# Designing a nanobody against a Stackebrandtia NUDIX protein

The target is a NUDIX domain-containing protein from Stackebrandtia.

Target sequence: MTNTGLIKHATASAYIFHHDRQHGWRTGLIEHPLLGRWMQAGGHVESDENPEEAALREVAEETGLTGFRRWDPNPSLRVATDDPVVALPCWIMEHRIERDNHLDRPHIHIDHKYVVISDDDSPVTEPAHPFRWWNRTEIEALSTFEDVRQNLLLLFDLLTSHDPTISEKV

Starting nanobody, numbered sequentially along the chain: QVQLVESGGGLVQAGGSLRLSCAASRSVIGIVDIGWYRQAPGKQRELVADITTGGSTKYADSVKGRFTIARDNAKNTAYLQMNSLKPEDTAVYYCNAALDGPYDGSLWGQGTQVTVSS

Predicted starting complex, target first:
């Protein structure tokens, strides 16, 4: 199927991870209140923000977490510039949308996907949607989108192969 | 998955009124944007009225002043009050609920027929 000719909007989202000694790595997901599907936090990039800012804002708003940092498994290039450099998303995907609260006709979300590591697993404020932690085994059968499942499984493998003593340094 | 169920359609003479209802199977009406759409035979589905979670409304030009969208969070129901109905308002009317997010997060009801006789 082609999406040629459809309007495209920038969106940003973040896959959230936390590690502790009891559970190992877990991902934090929100439950979509209409669909009953679990997914990463995310939403539209607003006119006054870049995709990194949008992803981090959406994490805080939707999950109530406040102590988290961005993590990028990809190599980065060093750029000589006086302008602020925006962190690259780990990857970008397009998703077809039939309707949302921004546009009432078919369109495309250009979703900028980030990864964040949370300092702890407890929301400081009330999450905007049901929020829960899931381990890798649970993701296999979770009610979610197929790309979310595949992305999470990849990220779990990357984080699990990471040296735990490095990831525990504060 | 939440279910949306429209009701209140039917046959009415021109100049009459109908009130459409959209009931949700879970308590979500207060946290989503609600839209009423219509589709006449051989035509594309078109937006009739929209109401945001913040209460802002938008109407198609063809219905302004005649139709009013509202929601009742306590009853978990959204409404479309249709006054001064015209034959050209004849269509199947659909309720849609939508949230922001990176994926398609909207839902449609099954539709309810409105027929306006001249």
């Amino acid at each position: 199927m082609t999406n040629t000719g459809l309007i495209k909007h920038a969106t940003a989202s973040a896959y959230i991870f936390h590690h502790d000694r009891q559970h190992g790595w877990r991902t934090g997901l929100i439950e979509h209140p209409l669909l009953g599907r679990w997914m990463q936090a995310g939403g539209h990039v607003e006119s006054d923000e870049n995709p990194e800012e949008a992803a981090l804002r959406e994490v805080a708003e939707e999950t109530g977490l406040t102590g988290f940092r961005r993590w990028d498994p990809n190599p980065s290039l060093r750029v000589a510039t006086d302008d602020p450099v925006v962190a690259l998303p780990c990857w970008i995907m397009e998703h077809r949308i039939e309707r949302d609260n921004h546009l009432d006709r078919p369109h495309i979300h250009i979703d900028h996907k980030y990864v964040v590591i949370s300092d702890d697993d407890s929301p400081v404020t009330e999450p905007a949607h049901p929020f829960r932690w899931w381990n890798r085994t649970e993701i296999e059968a979770l009610s979610t989108f197929e790309d979310v499942r595949q992305n999470l499984l990849l990220l779990f493998d990357l984080l699990t192969s990471h040296d735990p003593t490095i990831s525990e340094k504060v | 998955q939440v279910q949306l169920v429209e009701s209140g359609g039917g046959l009415v003479q021109a100049g009459g009124s109908l009130r459409l209802s959209c009931a949700a199977s879970r308590s979500v009406i207060g946290i989503v944007d609600i839209g009423w759409y219509r589709q006449a035979p051989g035509k594309q589905r078109e937006l009739v009225a929209d109401i945001t979670t913040g209460g802002s409304t938008k109407y198609a030009d063809s219905v302004k002043g005649r139709f009013t969208i509202a929601r009742d969070n306590a009853k978990n129901t959204a409404y479309l009050q249709m006054n001064s109905l015209k034959p050209e308002d004849t269509a199947v009317y659909y309720c849609n609920a939508a949230l922001d997010g990176p994926y398609d997060g909207s839902l449609w009801g099954q539709g309810t027929q409105v027929t306006v006789s001249s």

Nothing here is measured in the lab: the structures are computed, and every effect is a prediction drawn from them.

## 1. Val32Ile

Predicted binding is reduced by Val32Ile. In the starting design, this CDR1 valine rests against the target's Leu34. Isoleucine adds only a methylene group, which may be too much for the space, but the mutant cannot be placed reliably on the target, so there are no new contacts to check that idea against.

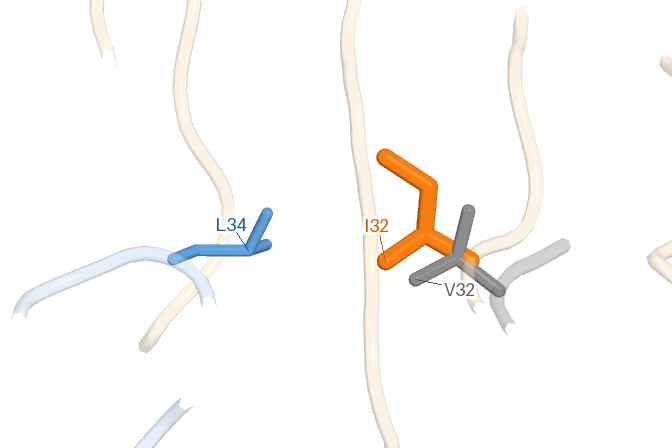
Val32Ile beside target Leu34, with the old side chain in gray, the new one in orange and target residues in blue. In every panel, a dashed line is a polar contact in that particular model; the description keeps to bonds found in a majority of the models.

## 2. Leu99Ala

Leu99Ala, in CDR3, gives a predicted gain. Leucine lies against target His32 and Pro33, while alanine keeps only Pro33. Elsewhere, binder Arg26 forms a salt bridge with target Glu31 and binder Asp104 hydrogen-bonds to the backbone of target Arg99, although binder Asp50 loses its salt bridge to that arginine. The smaller side chain may let the loops settle more comfortably. The change is carried forward.

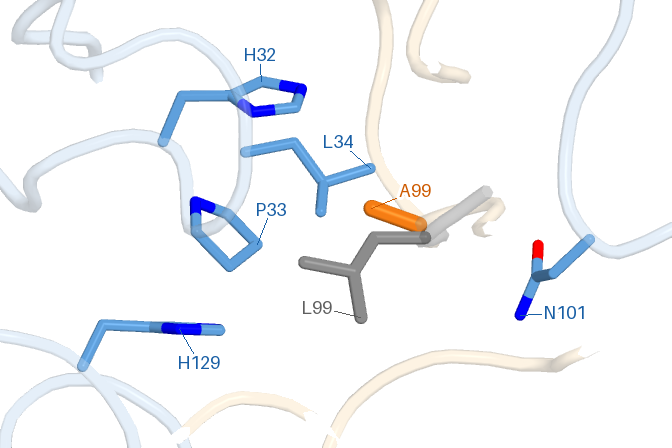
Leu99Ala with target His32, Pro33, Leu34 and Asn101.

## 3. Pro102Ile + Leu107Ile

Pro102Ile + Leu107Ile is expected to help, and both CDR3 changes are kept. Like the proline, Ile102 touches target Gly42 and Asp111 and makes a backbone hydrogen bond to His109, but it trades Met39 for Ser13 and Gln40. A branched side chain plausibly fits this strand surface well. Ile107 stays on target Leu34 and leaves Leu35, and the bridge from binder Asp50 to target Arg99 returns. Neither change can be credited alone.

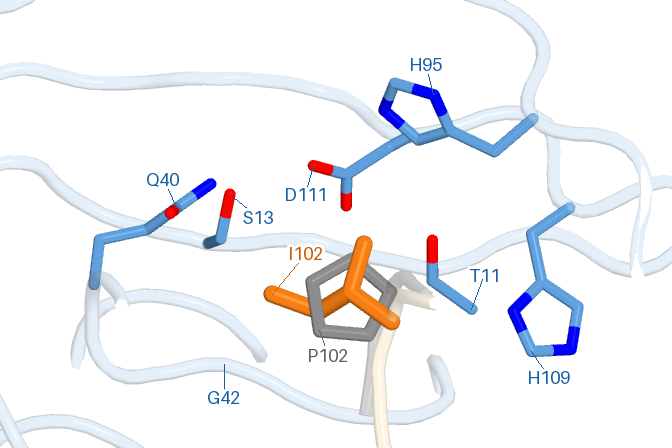
Pro102Ile among target Ser13, Gln40, Gly42, His109 and Asp111.

## 4. Val28Phe

Val28Phe brings a predicted loss. The CDR1 valine is one of the hydrophobic side chains gathered around target Leu34, whereas phenylalanine finds no lasting contact with the target. Binder Asp104 also slips off target Ile97. The ring is probably too large to take the valine's place.

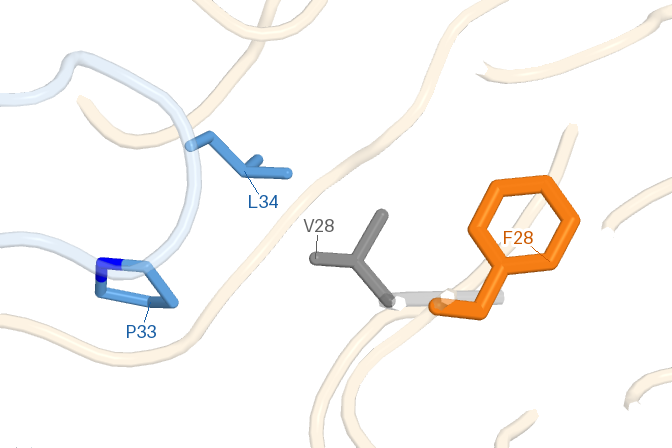
Val28Phe near target Pro33 and Leu34.

## 5. Ala99Leu + Ile102Tyr

Relative to the best design so far, Ala99Leu + Ile102Tyr is expected to hurt. Ala99 by now touches target Leu34 and shares a backbone hydrogen bond with Asn101; leucine loses that bond while adding His32 and Pro33. Tyr102 extends to target Thr11 and Met39 and hydrogen-bonds to Gln40, as binder Tyr103 loses its own bond to Gln40. Restoring leucine undoes an earlier gain, so the tyrosine need not be at fault.

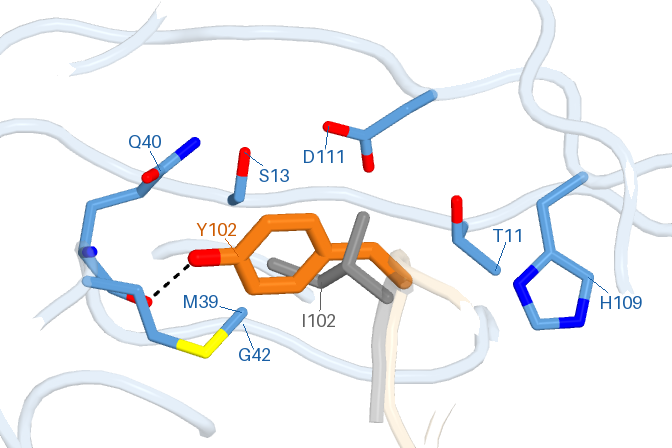
Ile102Tyr with target Thr11, Ser13, Met39, Gln40, Gly42, His109 and Asp111.

## 6. Val32Thr

Val32Thr leaves predicted binding essentially unchanged, and valine stays. Threonine has nearly the same shape and keeps the contact with target Leu34. Taken with the isoleucine mutant, this suggests that size matters more here than a wholly nonpolar surface.

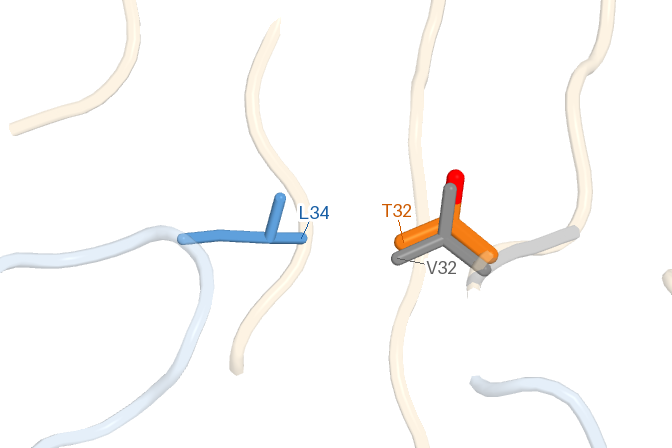
Val32Thr next to target Leu34.

## 7. Tyr103Gln

Tyr103Gln makes little predicted difference and is not kept. The CDR3 tyrosine lies against target Met39, His95, Phe145, Asp147 and Val148, hydrogen-bonding to Gln40, Lys113 and Asp147. Glutamine retains Met39, His95, Phe145 and the bond to Asp147. That may be the essential part, though the contacts do not explain why losing the rest costs so little.

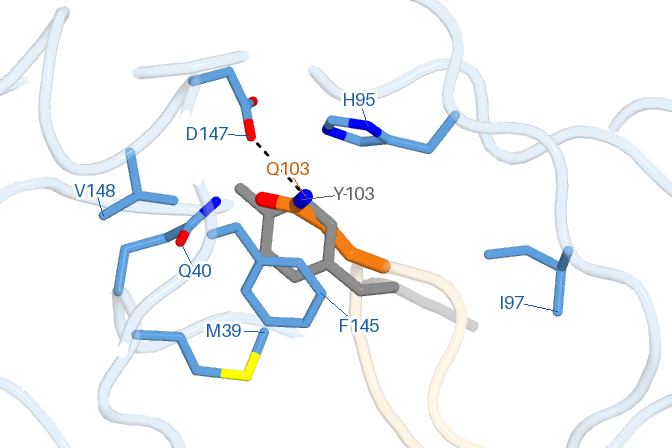
Tyr103Gln with target Met39, Gln40, His95, Phe145, Asp147 and Val148.

## 8. Ile34Phe + Tyr103Arg

With Ile34Phe + Tyr103Arg, predicted binding is reduced. Binder position 34, in CDR1, has no stable target contact with either side chain, so any effect there is probably on the nanobody's own packing. Arg103 keeps target Met39, His95 and Phe145 and forms a salt bridge with Asp147, but gives up Val148 and the bonds to Gln40 and Lys113. A positive charge near Lys113 could be unwelcome, or the phenylalanine could be responsible.

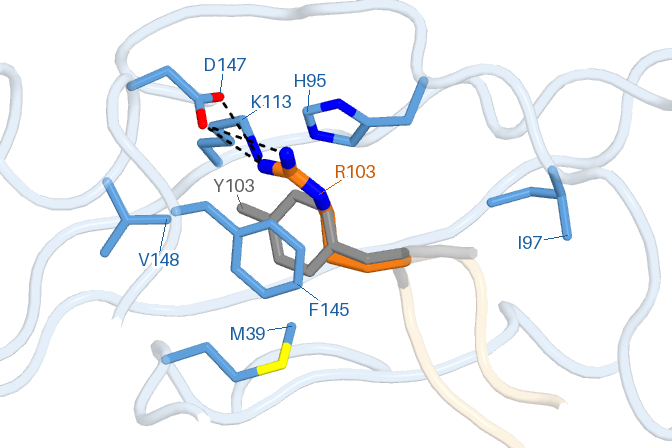
Tyr103Arg with target Met39, His95, Lys113, Phe145 and Asp147.

## 9. Gly105Asn

Gly105Asn is expected to hurt. This CDR3 glycine only grazes target His32, Leu34 and Arg99. Asparagine gains a hydrogen bond to His32, but the neighboring binder Asp104 loses its hold on target Ile97 and Glu98, including the bond to the Glu98 backbone. The loop may need glycine's flexibility or small size to position that aspartate.

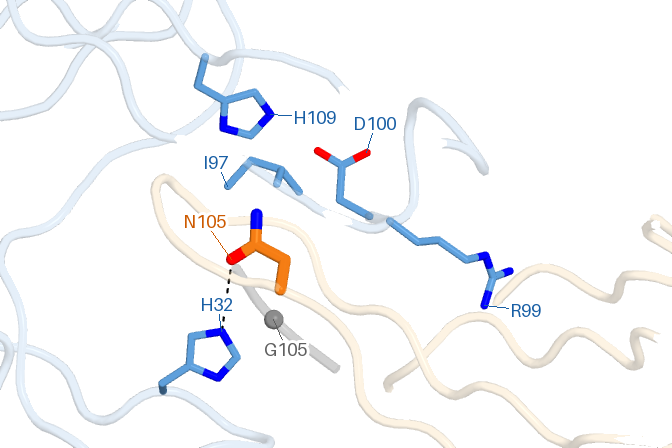
Gly105Asn near target His32, Ile97 and Arg99.

## 10. Ile34Leu + Tyr103Leu

The pair Ile34Leu + Tyr103Leu comes out as a predicted loss. Binder Leu34 just brushes target Arg99, where isoleucine has no regular contact. Leu103 keeps target Met39, His95 and Phe145 but cannot hydrogen-bond to Asp147 as tyrosine and glutamine do. That missing bond is a plausible cause, but so is replacing Ile34, which this mutant has in common with the arginine one.

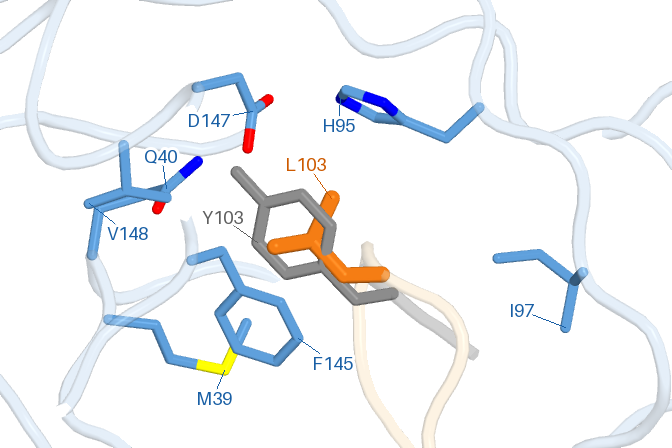
Tyr103Leu with target Met39, His95, Phe145 and Asp147.

## 11. Asp33Arg

Predicted binding is greatly improved by Asp33Arg. The CDR1 aspartate touches only target Asn101. Arginine stretches along the target loop from Arg99 to Asp104, hydrogen-bonding to the backbone of Asp100 and Asn101 and forming a salt bridge with Asp104. Binder Thr53, in CDR2, also gains hydrogen bonds to Asn101.

A long cation suits a loop with exposed carbonyls and acidic side chains. That appears to outweigh the nearby positive charge of target Arg99 and the loss of some CDR3 contacts, including the bond from binder Asp100 to target His44. This mutant becomes the best design so far.

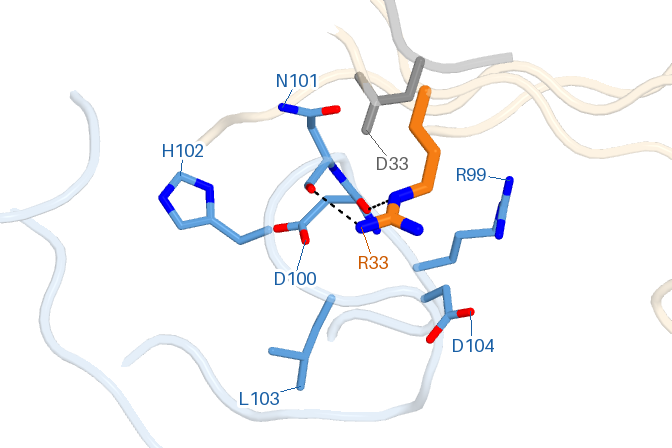
Asp33Arg along target Arg99, Asp100, Asn101 and Asp104.

## 12. Ser106Lys

Ser106Lys is predicted to be about neutral, so serine remains. It skims target Leu35 from CDR3, while lysine reaches Glu98 without forming a salt bridge. Opposite charges that meet loosely, probably in solvent, seem to add little.

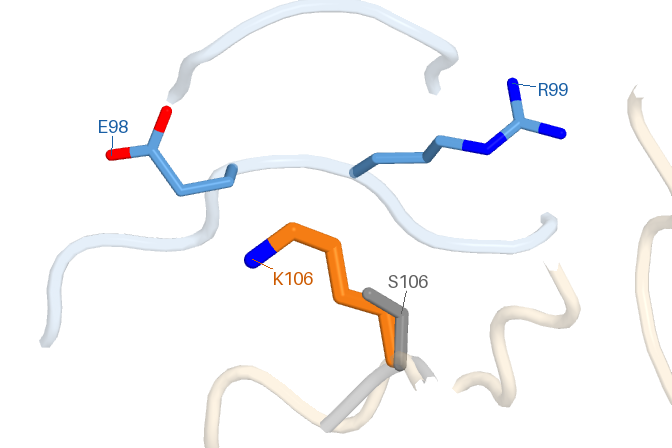
Ser106Lys near target Glu98 and Arg99.

## 13. Ile102Lys

Ile102Lys lowers predicted binding. Lysine keeps the contacts with target Ser13, Gly42 and Asp111 and adds a hydrogen bond to the Gln40 backbone, but the backbone bond to His109 disappears. No salt bridge forms with Asp111, so the mutant may pay for enclosing a charge while losing a main-chain anchor.

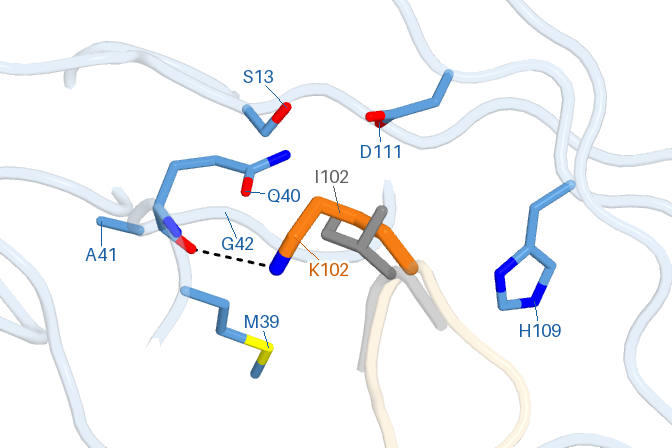
Ile102Lys among target Ser13, Gln40, Gly42, His109 and Asp111.

## 14. Asp104Glu

The CDR3 change Asp104Glu has no clear effect on predicted binding and is not adopted. Both acids lie against target Ile97 and Glu98 and hydrogen-bond to the Glu98 backbone, so the extra length seems easy to accommodate.

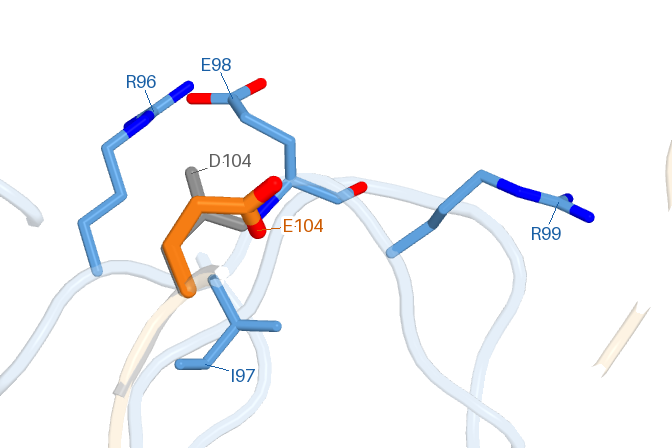
Asp104Glu beside target Ile97 and Glu98.

## 15. Asp104Leu

Asp104Leu causes a large predicted loss. Leucine still touches target Glu98, but loses Ile97 and the hydrogen bond to the Glu98 backbone. Binder Asp100 also loses its bond to the backbone of target His102. Since glutamate is tolerated and leucine is not, the likely requirement is a polar group that can accept the backbone bond.

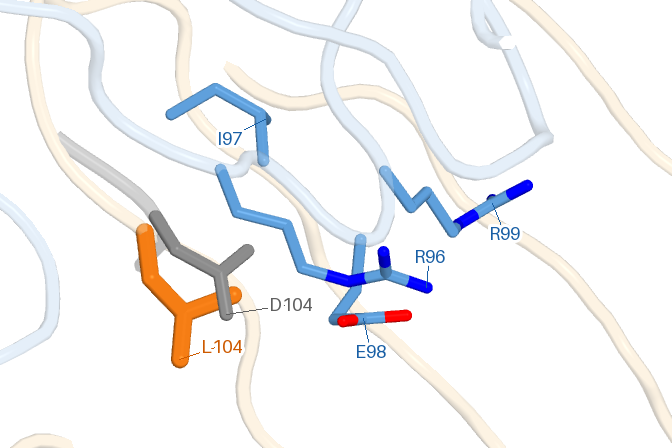
Asp104Leu beside target Ile97 and Glu98.

## The final design

The best design overall carries Asp33Arg + Leu99Ala + Pro102Ile + Leu107Ile. Its predicted binding is much improved over the start, and its interface is modelled with confidence.

Final sequence: QVQLVESGGGLVQAGGSLRLSCAASRSVIGIVRIGWYRQAPGKQRELVADITTGGSTKYADSVKGRFTIARDNAKNTAYLQMNSLKPEDTAVYYCNAAADGIYDGSIWGQGTQVTVSS

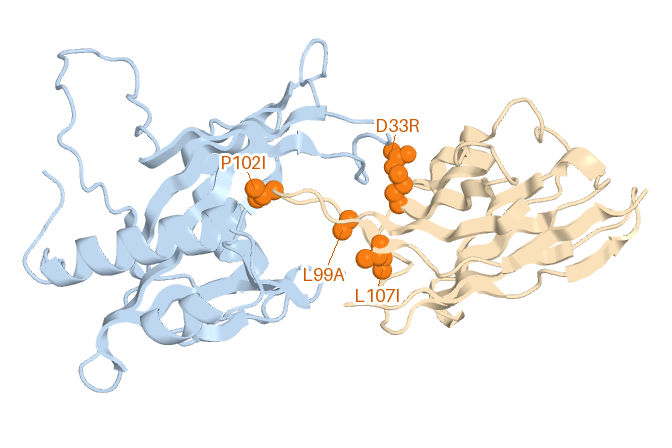
The whole final complex, with the target in pale blue, the binder in pale orange and side chains that differ from the start as orange spheres.

## What this target wants

Along the target loop from Arg99 to Asp104, the predictions favor polar and charged partners, above all arginine at binder position 33. Binder Tyr37, Asp50 and Asn96 engage target Arg99, Thr53 meets Asn101 and Lys58 pairs with target Asp104, though none of these is varied. Binder position 104 does best with an acid, aspartate or glutamate, bonded to the target's Glu98 backbone, and with glycine following at 105.

Around target Leu34 and Pro33, the predictions favor compact side chains: valine at binder 28, valine or threonine at 32 and alanine at 99, with Ile107 alongside. On the target's strands, binder Ile102 with its backbone bond to His109 is preferred to lysine, and position 103 accepts tyrosine or glutamine, both bonded to target Asp147.

The changes to avoid are added bulk at binder 28, 32, 99 or 105, lysine at 102 and, most of all, a hydrophobic side chain such as leucine at 104. Binder Ile34 is safest left alone, although the evidence comes only from paired changes.